The target is a tail assembly chaperone from Bacillaceae, or possibly one domain of it.

Target sequence: MVVINLDRPRILRFGHKALKLMTTLTGKDFNNFEIDNANFEDLEKIMYCGLLYDAKENNETLKLEDMEDLLDEADTYTEIMEKMQLALDAAFGQMAADQKNLQRIVDQKKKK

The starting design is a 63-residue minibinder with two helices joined by a loop: QRHLFLERRRKEFKRFLKRFKRFIKRIKKNSGGGKPSRAELKALFKLFLQLVKAFIKIFKASQ

Predicted structure:
Amino acid sequence: MVVINLDRPRILRFGHKALKLMTTLTGKDFNNFEIDNANFEDLEKIMYCGLLYDAKENNETLKLEDMEDLLDEADTYTEIMEKMQLALDAAFGQMAADQKNLQRIVDQKKKK
Amino acid sequence: QRHLFLERRRKEFKRFLKRFKRFIKRIKKNSGGGKPSRAELKALFKLFLQLVKAFIKIFKASQ
Repeated sequence: MVVINLDRPRILRFGHKALKLMTTLTGKDFNNFEIDNANFEDLEKIMYCGLLYDAKENNETLKLEDMEDLLDEADTYTEIMEKMQLALDAAFGQMAADQKNLQRIVDQKKKK
Repeated sequence: QRHLFLERRRKEFKRFLKRFKRFIKRIKKNSGGGKPSRAELKALFKLFLQLVKAFIKIFKASQ
């Protein structure tokens, strides 16, 4: 469980719903890959997706427009990006585990 | 084929993950607290966006 300290400790998690939203918010724009024009909007979009789980668990309505002020509560941008990397690595591991479990289920359905 | 394409994308993600972790460690060592210069911050952000893009490719391929 990855926790980031903002206005309070918040869970940063990329579950299936967060990943689908992240694809929608970043997929079309990321095809151009405009790094030189990066003004942290993409960071805000990615963090928004990762914090929606915590917001829902705490009965909060988190909006994308809130992200600038919310991320200003972090100690450093390095910490933000390090926590995001940890959460993405955790989601990567979970996705690999889920795929292996599905493969075992498929293999177990073989005819006897 | 399909497994090979997905495995290649997973390796790409792992490469970007390793490069990102190394860059953060270097920033923390040089900066004495993890506060990068403006140029370092831009480079770190570029690596991060590459990492996210590589991850999204895996997610899309697994759908």

The site is largely helical. The target's Leu19, Met22, Phe30, Phe33, Leu43, Ile46, Met81, Leu88, Phe92 and Met95 provide a nonpolar surface, accompanied by the polar Glu82, Gln85, Asp89 and Gln99. All structures and effects here are computed rather than measured, and each outcome reflects how a structure prediction model rates the interface. Every trial mutates the template, meaning the best binder so far, and is compared with it.

What does Ser62→Met do at the end of the binder's second helix, where the serine only grazes the target's Met95? Predicted binding is weaker, and the starting design remains the template. The variant cannot be placed reliably on the target, so there are no contacts to explain the loss.

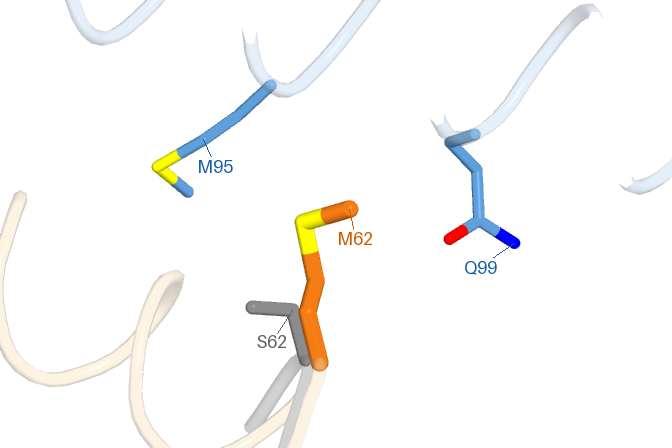
Ser62→Met is shown near the target's Met95 and Gln99, with the old side chain gray, the new one orange and target residues blue. The close-ups each come from a single predicted structure, whose polar contacts are dashed; the description keeps to bonds found in a majority of the models.

How does the binder fare with Lys21→Met + Leu41→Gln + Phe48→Gly? On the target, Lys21 touches Gln85 and forms a salt bridge with Asp89, Leu41 meets Phe40 and Tyr77, and Phe48 lies against Ile46 and Met84. The combination is expected to reduce affinity greatly and is dropped. No dependable pose emerges. Glycine removes a large nonpolar side chain and tends to destabilize helices, making it a plausible but unproven cause.

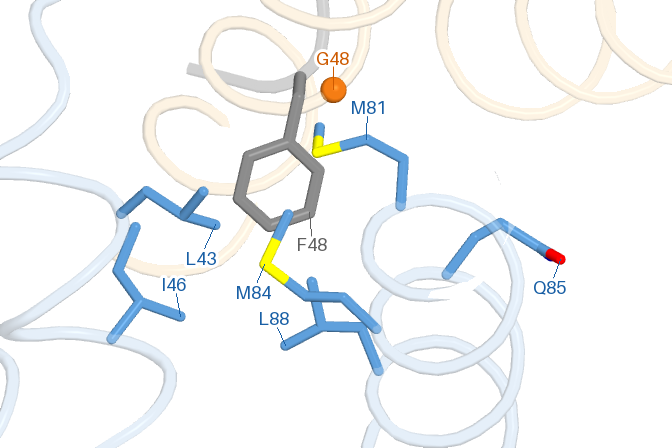
Phe48→Gly is shown with the target's Leu43, Ile46, Met81, Met84, Gln85 and Leu88.

What follows from Lys28→Gly + Phe45→Arg + Phe55→Val? Lys28 pairs with the target's Glu82, Phe45 rests on its Phe40, Leu43 and Met81, and Phe55 reaches its Leu19, Leu88, Ala91, Phe92 and Met95. This variant is a far poorer predicted binder, so the template stays. Its placement is uncertain. Losing a salt bridge or putting a charge into a nonpolar patch could each be costly, but the mutations cannot be judged separately.

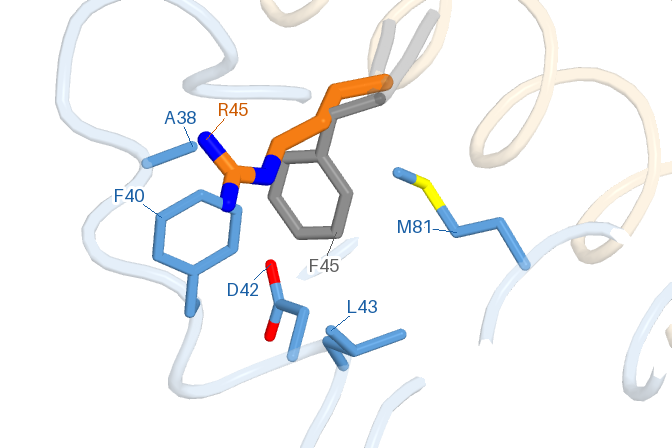
Phe45→Arg, laid onto the earlier design's pose, is shown with the target's Phe40, Leu43 and Met81.

What is the effect of Lys14→Arg + Leu17→Ala + Lys53→Val? Lys14 contacts the target's Phe92, Leu17 its Gln85 and Asp89, and Lys53 its Phe30. The set is predicted to weaken binding and is not kept. Arg14 retains the Phe92 contact and Val53 shifts to the target's Phe33, while Ala17 hardly reaches its former partners. Thinner packing at position 17 may contribute to the loss.

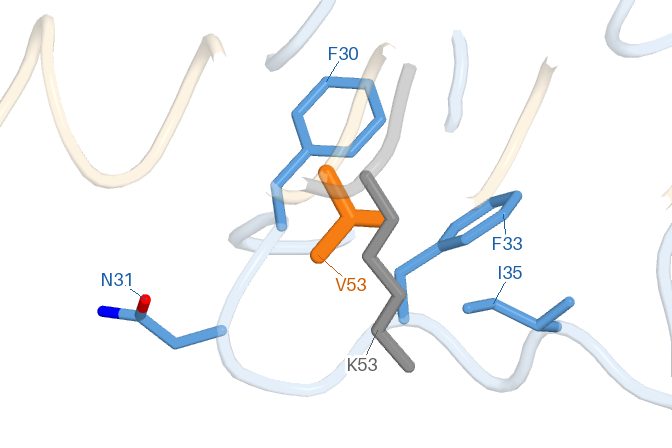
Lys53→Val is shown beside the target's Phe30, Asn31, Phe33 and Ile35.

How does Phe55→Val + Ile56→Leu compare with the template? Phe55 sits among the target's Leu19, Leu88, Ala91, Phe92 and Met95, and Ile56 lies on its Met22 and Phe30. Predicted binding is stronger, and the pair enters the template. Val55 only brushes the pocket, and Leu56 keeps the isoleucine's partners. Elsewhere, the binder's Phe13 gains contact with the target's Asp89, while the binder's Lys21 loses its salt bridge. A smaller residue at 55 may let the helices settle differently, and leucine suits a helix better than isoleucine, but neither mutation earns the credit alone.

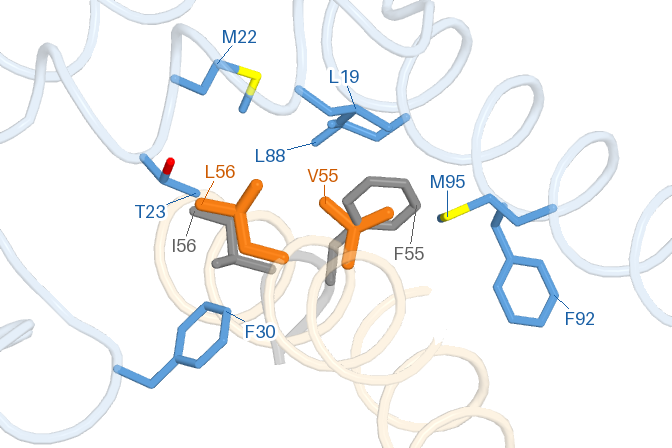
Phe55→Val + Ile56→Leu is shown with the target's Leu19, Met22, Phe30, Leu88, Phe92 and Met95.

What happens with Arg10→Phe in the first helix, where the arginine leans on the target's Phe92? The mutation is expected to enhance affinity and is carried forward. Phe10 touches the target's Phe92, Ala96 and Gln99, and the binder's Leu6 also reaches Gln99. An uncharged, hydrophobic side chain probably covers this patch better than arginine does.

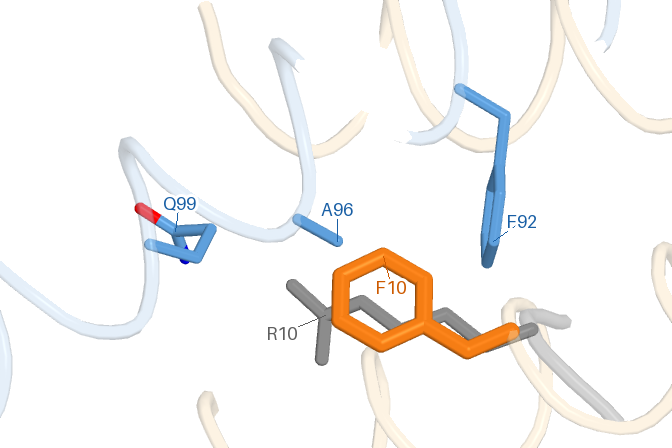
Arg10→Phe is shown next to the target's Phe92, Ala96 and Gln99.

And Phe59→Met, replacing a ring that contacts the target's His16, Leu19, Lys20 and Met95? It is predicted to be deleterious, so Phe59 stays. Methionine loses Lys20 while keeping the other partners, and contacts shift along both binder helices. A broad, rigid ring likely fills this spot better than a flexible chain.

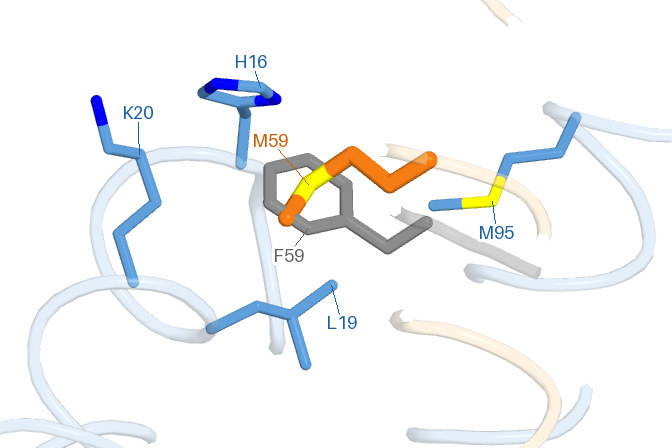
Phe59→Met is shown among the target's His16, Leu19, Lys20 and Met95.

What comes of Phe13→Ser + Lys28→Phe? Phe13 lies against the target's Asp89 and Phe92, and Lys28 forms the salt bridge to its Glu82. Predicted binding is much weaker, and both mutations are discarded. No trustworthy pose is found. Aromatic packing and a charge pair are removed together, and either loss could matter.

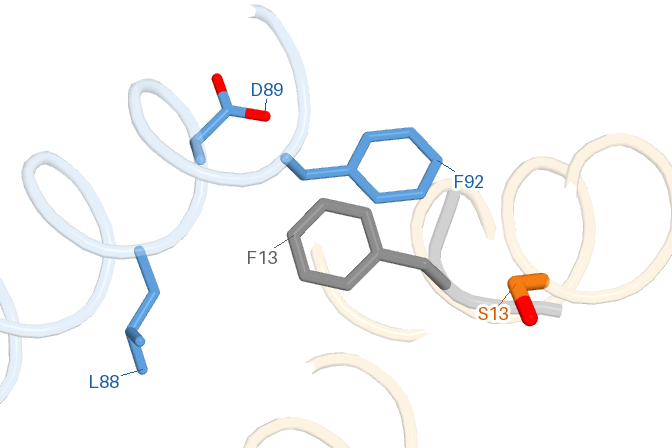
Phe13→Ser is shown with the target's Leu88, Asp89 and Phe92.

What does Leu56→Val change, given that the leucine sits on the target's Met22 and Phe30? The variant is a poorer predicted binder, and leucine is retained. Valine holds Phe30 but trades Met22 for the target's Thr23, and the binder's Leu51 loses the target's Leu88. Both leucine and isoleucine reach Met22, suggesting that valine is too short.

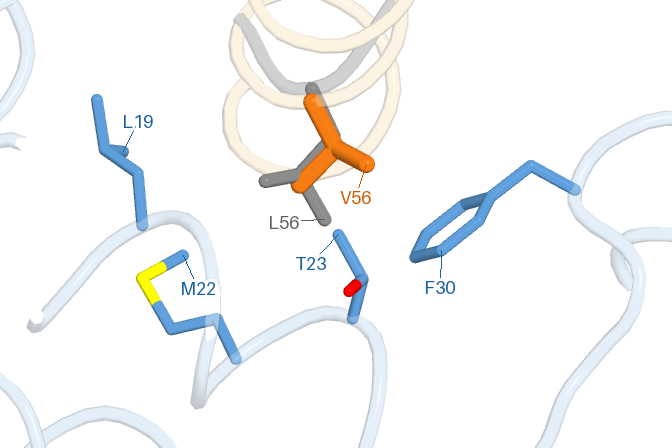
Leu56→Val is shown near the target's Leu19, Met22, Thr23 and Phe30.

How does Phe10→Met fare where the ring covers the target's Phe92, Ala96 and Gln99? It is predicted to be neutral, leaving Phe10 in place. Methionine keeps Phe92 and Ala96 but not Gln99. Hydrophobic bulk therefore seems to matter more here than aromaticity.

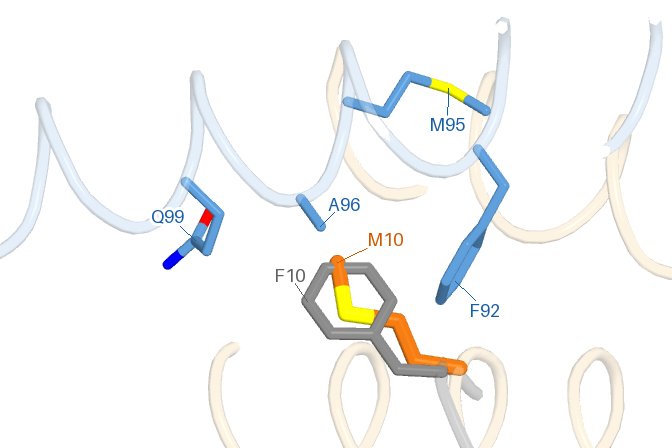
Phe10→Met is shown with the target's Phe92, Met95, Ala96 and Gln99.

What about Phe20→His, at a position that rests on the target's Met81 and Gln85? Predicted binding is about the same, and the template is unchanged. Histidine preserves both contacts and adds a hydrogen bond to Gln85. That bond may only repay the cost of taking a polar ring out of water.

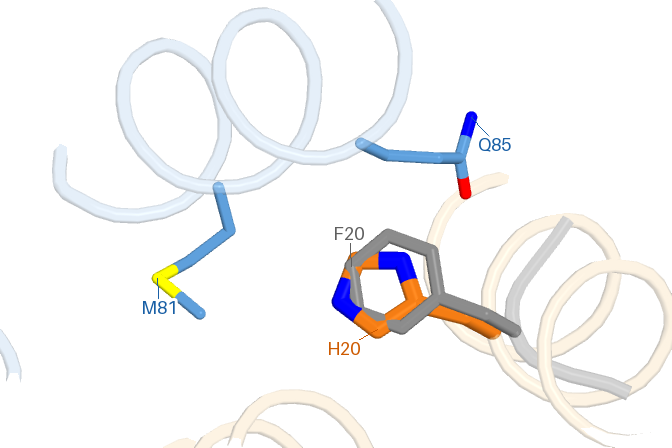
Phe20→His is shown beside the target's Met81 and Gln85.

What results from Leu17→Lys + Lys35→Glu + Ser62→Met? Leu17 touches the target's Gln85 and Asp89, Lys35 in the binder's loop skims the target's Thr76, and Ser62 has no stable partner. Together they are predicted to strengthen binding, and all three join the template. Lys17 forms a salt bridge with Asp89, Glu35 settles against Thr76, and Met62 reaches the target's Met95, Asp98 and Gln99, although the backbone of the binder's Gly34 loses a hydrogen bond to the target's Thr78. Restoring a charged partner for Asp89 plausibly helps, but its share is unknown. Ser62→Met alone was unfavorable in the starting design, so its effect may depend on the surrounding residues.

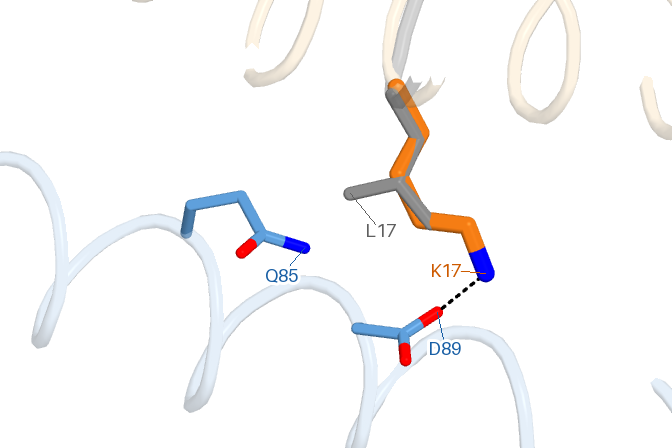
Leu17→Lys is shown with the target's Gln85 and Asp89.

What is the result of Phe13→Tyr, which adds a hydroxyl to the ring lying on the target's Asp89 and Phe92? Little change in affinity is expected, and Phe13 remains. Tyrosine keeps these partners, adds the target's Leu88, and hydrogen bonds to both the side chain and backbone of Asp89. The binder's Phe48 and Leu51 lose contact with the target's Leu43 and Gln85, respectively, which may offset the gains.

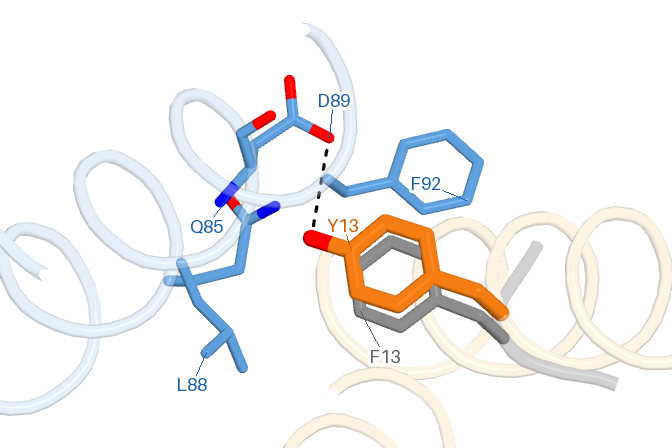
Phe13→Tyr is shown with the target's Gln85, Leu88, Asp89 and Phe92.

How does the binder respond to Lys21→Met + Ile24→Val? By now Lys21 makes only glancing contact with the target's Gln85, while Ile24 lies against its Glu82. The pair is predicted to be neutral and is not adopted. Met21 stays marginal and Val24 hardly reaches Glu82, but the binder's Phe20 picks up that contact. Both positions appear to contribute little in this template.

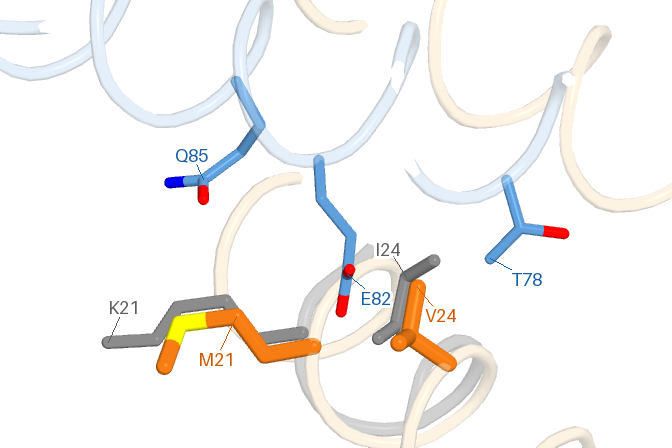
Lys21→Met + Ile24→Val is shown near the target's Thr78, Glu82 and Gln85.

What does Phe45→Tyr do where the ring meets the target's Ala38, Leu43 and Met81? The variant is a comparable predicted binder, so the template keeps Phe45. Tyrosine holds those contacts, adds the target's Phe40 and hydrogen bonds to the Leu43 backbone. The hydroxyl seems to be accommodated, although once again a new hydrogen bond brings no clear advantage.

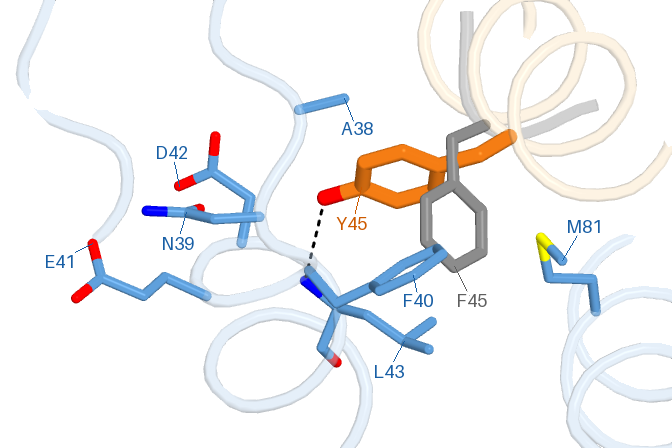
Phe45→Tyr is shown with the target's Ala38, Phe40, Leu43 and Met81.

And Phe45→Ile + Leu49→Trp, where Phe45 contacts the target's Ala38, Leu43 and Met81, and Leu49 its Phe33? Predicted binding hardly changes, and neither mutation is kept. Ile45 touches only the target's Ala38 and Phe40, while Trp49 leaves Phe33 and spreads across the target's Thr26, Ala38, Asp42 and Ile46. Greater bulk at one position may compensate for less at the other, a helical turn away.

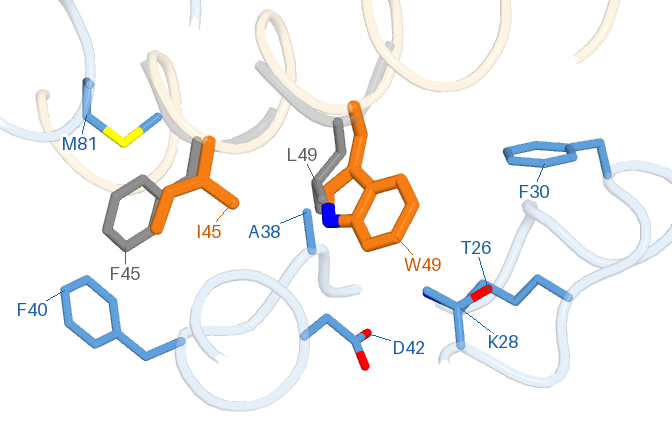
Phe45→Ile + Leu49→Trp is shown with the target's Thr26, Phe30, Ala38, Phe40, Asp42 and Met81.

What is the effect of Phe13→Leu, putting an aliphatic side chain in place of the ring on the target's Asp89 and Phe92? It is predicted to be strongly deleterious, and Phe13 is retained. Leucine keeps Phe92 but loses Asp89, while the binder's Leu51 and Ile58 lose the target's Gln85 and Phe92, respectively. Since tyrosine is tolerated and the serine-containing variant fares badly, this position appears to need an aromatic ring.

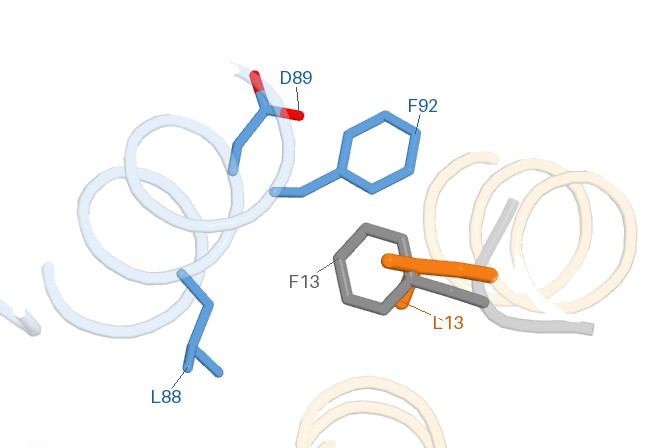
Phe13→Leu is shown beside the target's Leu88, Asp89 and Phe92.

The best design overall carries Arg10→Phe + Leu17→Lys + Lys35→Glu + Phe55→Val + Ile56→Leu + Ser62→Met. It is a far better predicted binder than the starting design, and its interface is modelled with confidence.

Final sequence: QRHLFLERRFKEFKRFKKRFKRFIKRIKKNSGGGEPSRAELKALFKLFLQLVKAVLKIFKAMQ

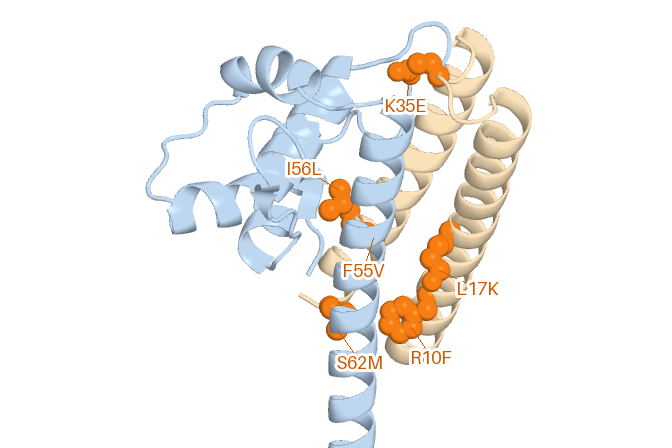
The whole final complex is shown with the target pale blue, the binder pale orange and the side chains that differ from the start as orange spheres.

Against this target, the predictions favor broad nonpolar packing from both binder helices. The clearest preferences are a large hydrophobic residue (Phe or Met) at binder position 10 and an aromatic one (Phe or Tyr) at 13, both on the target's Phe92. Phenylalanine is favored at 59, against the target's His16, Leu19, Lys20 and Met95, and leucine at 56, reaching its Met22 and Phe30. The binder's Phe45 and Phe48 cover the patch around the target's Leu43 and Met81, with some latitude at 45, while position 55 can be as small as valine when paired with Leu56.

The best design also matches the target's Asp89 and Glu82 with lysines at binder positions 17 and 28, and extends its contacts through Glu35 and Met62, though none of these is shown to help on its own. Binder positions 20, 21 and 24 tolerate the changes tried in the later templates, and extra hydrogen bonds from 13, 20 or 45 bring no predicted gain. The predictions argue against leucine at 13, valine at 56 and methionine at 59 and, less certainly because they come from combined mutations, against serine at 13, alanine at 17, loss of the lysine at 28, arginine at 45 and glycine at 48.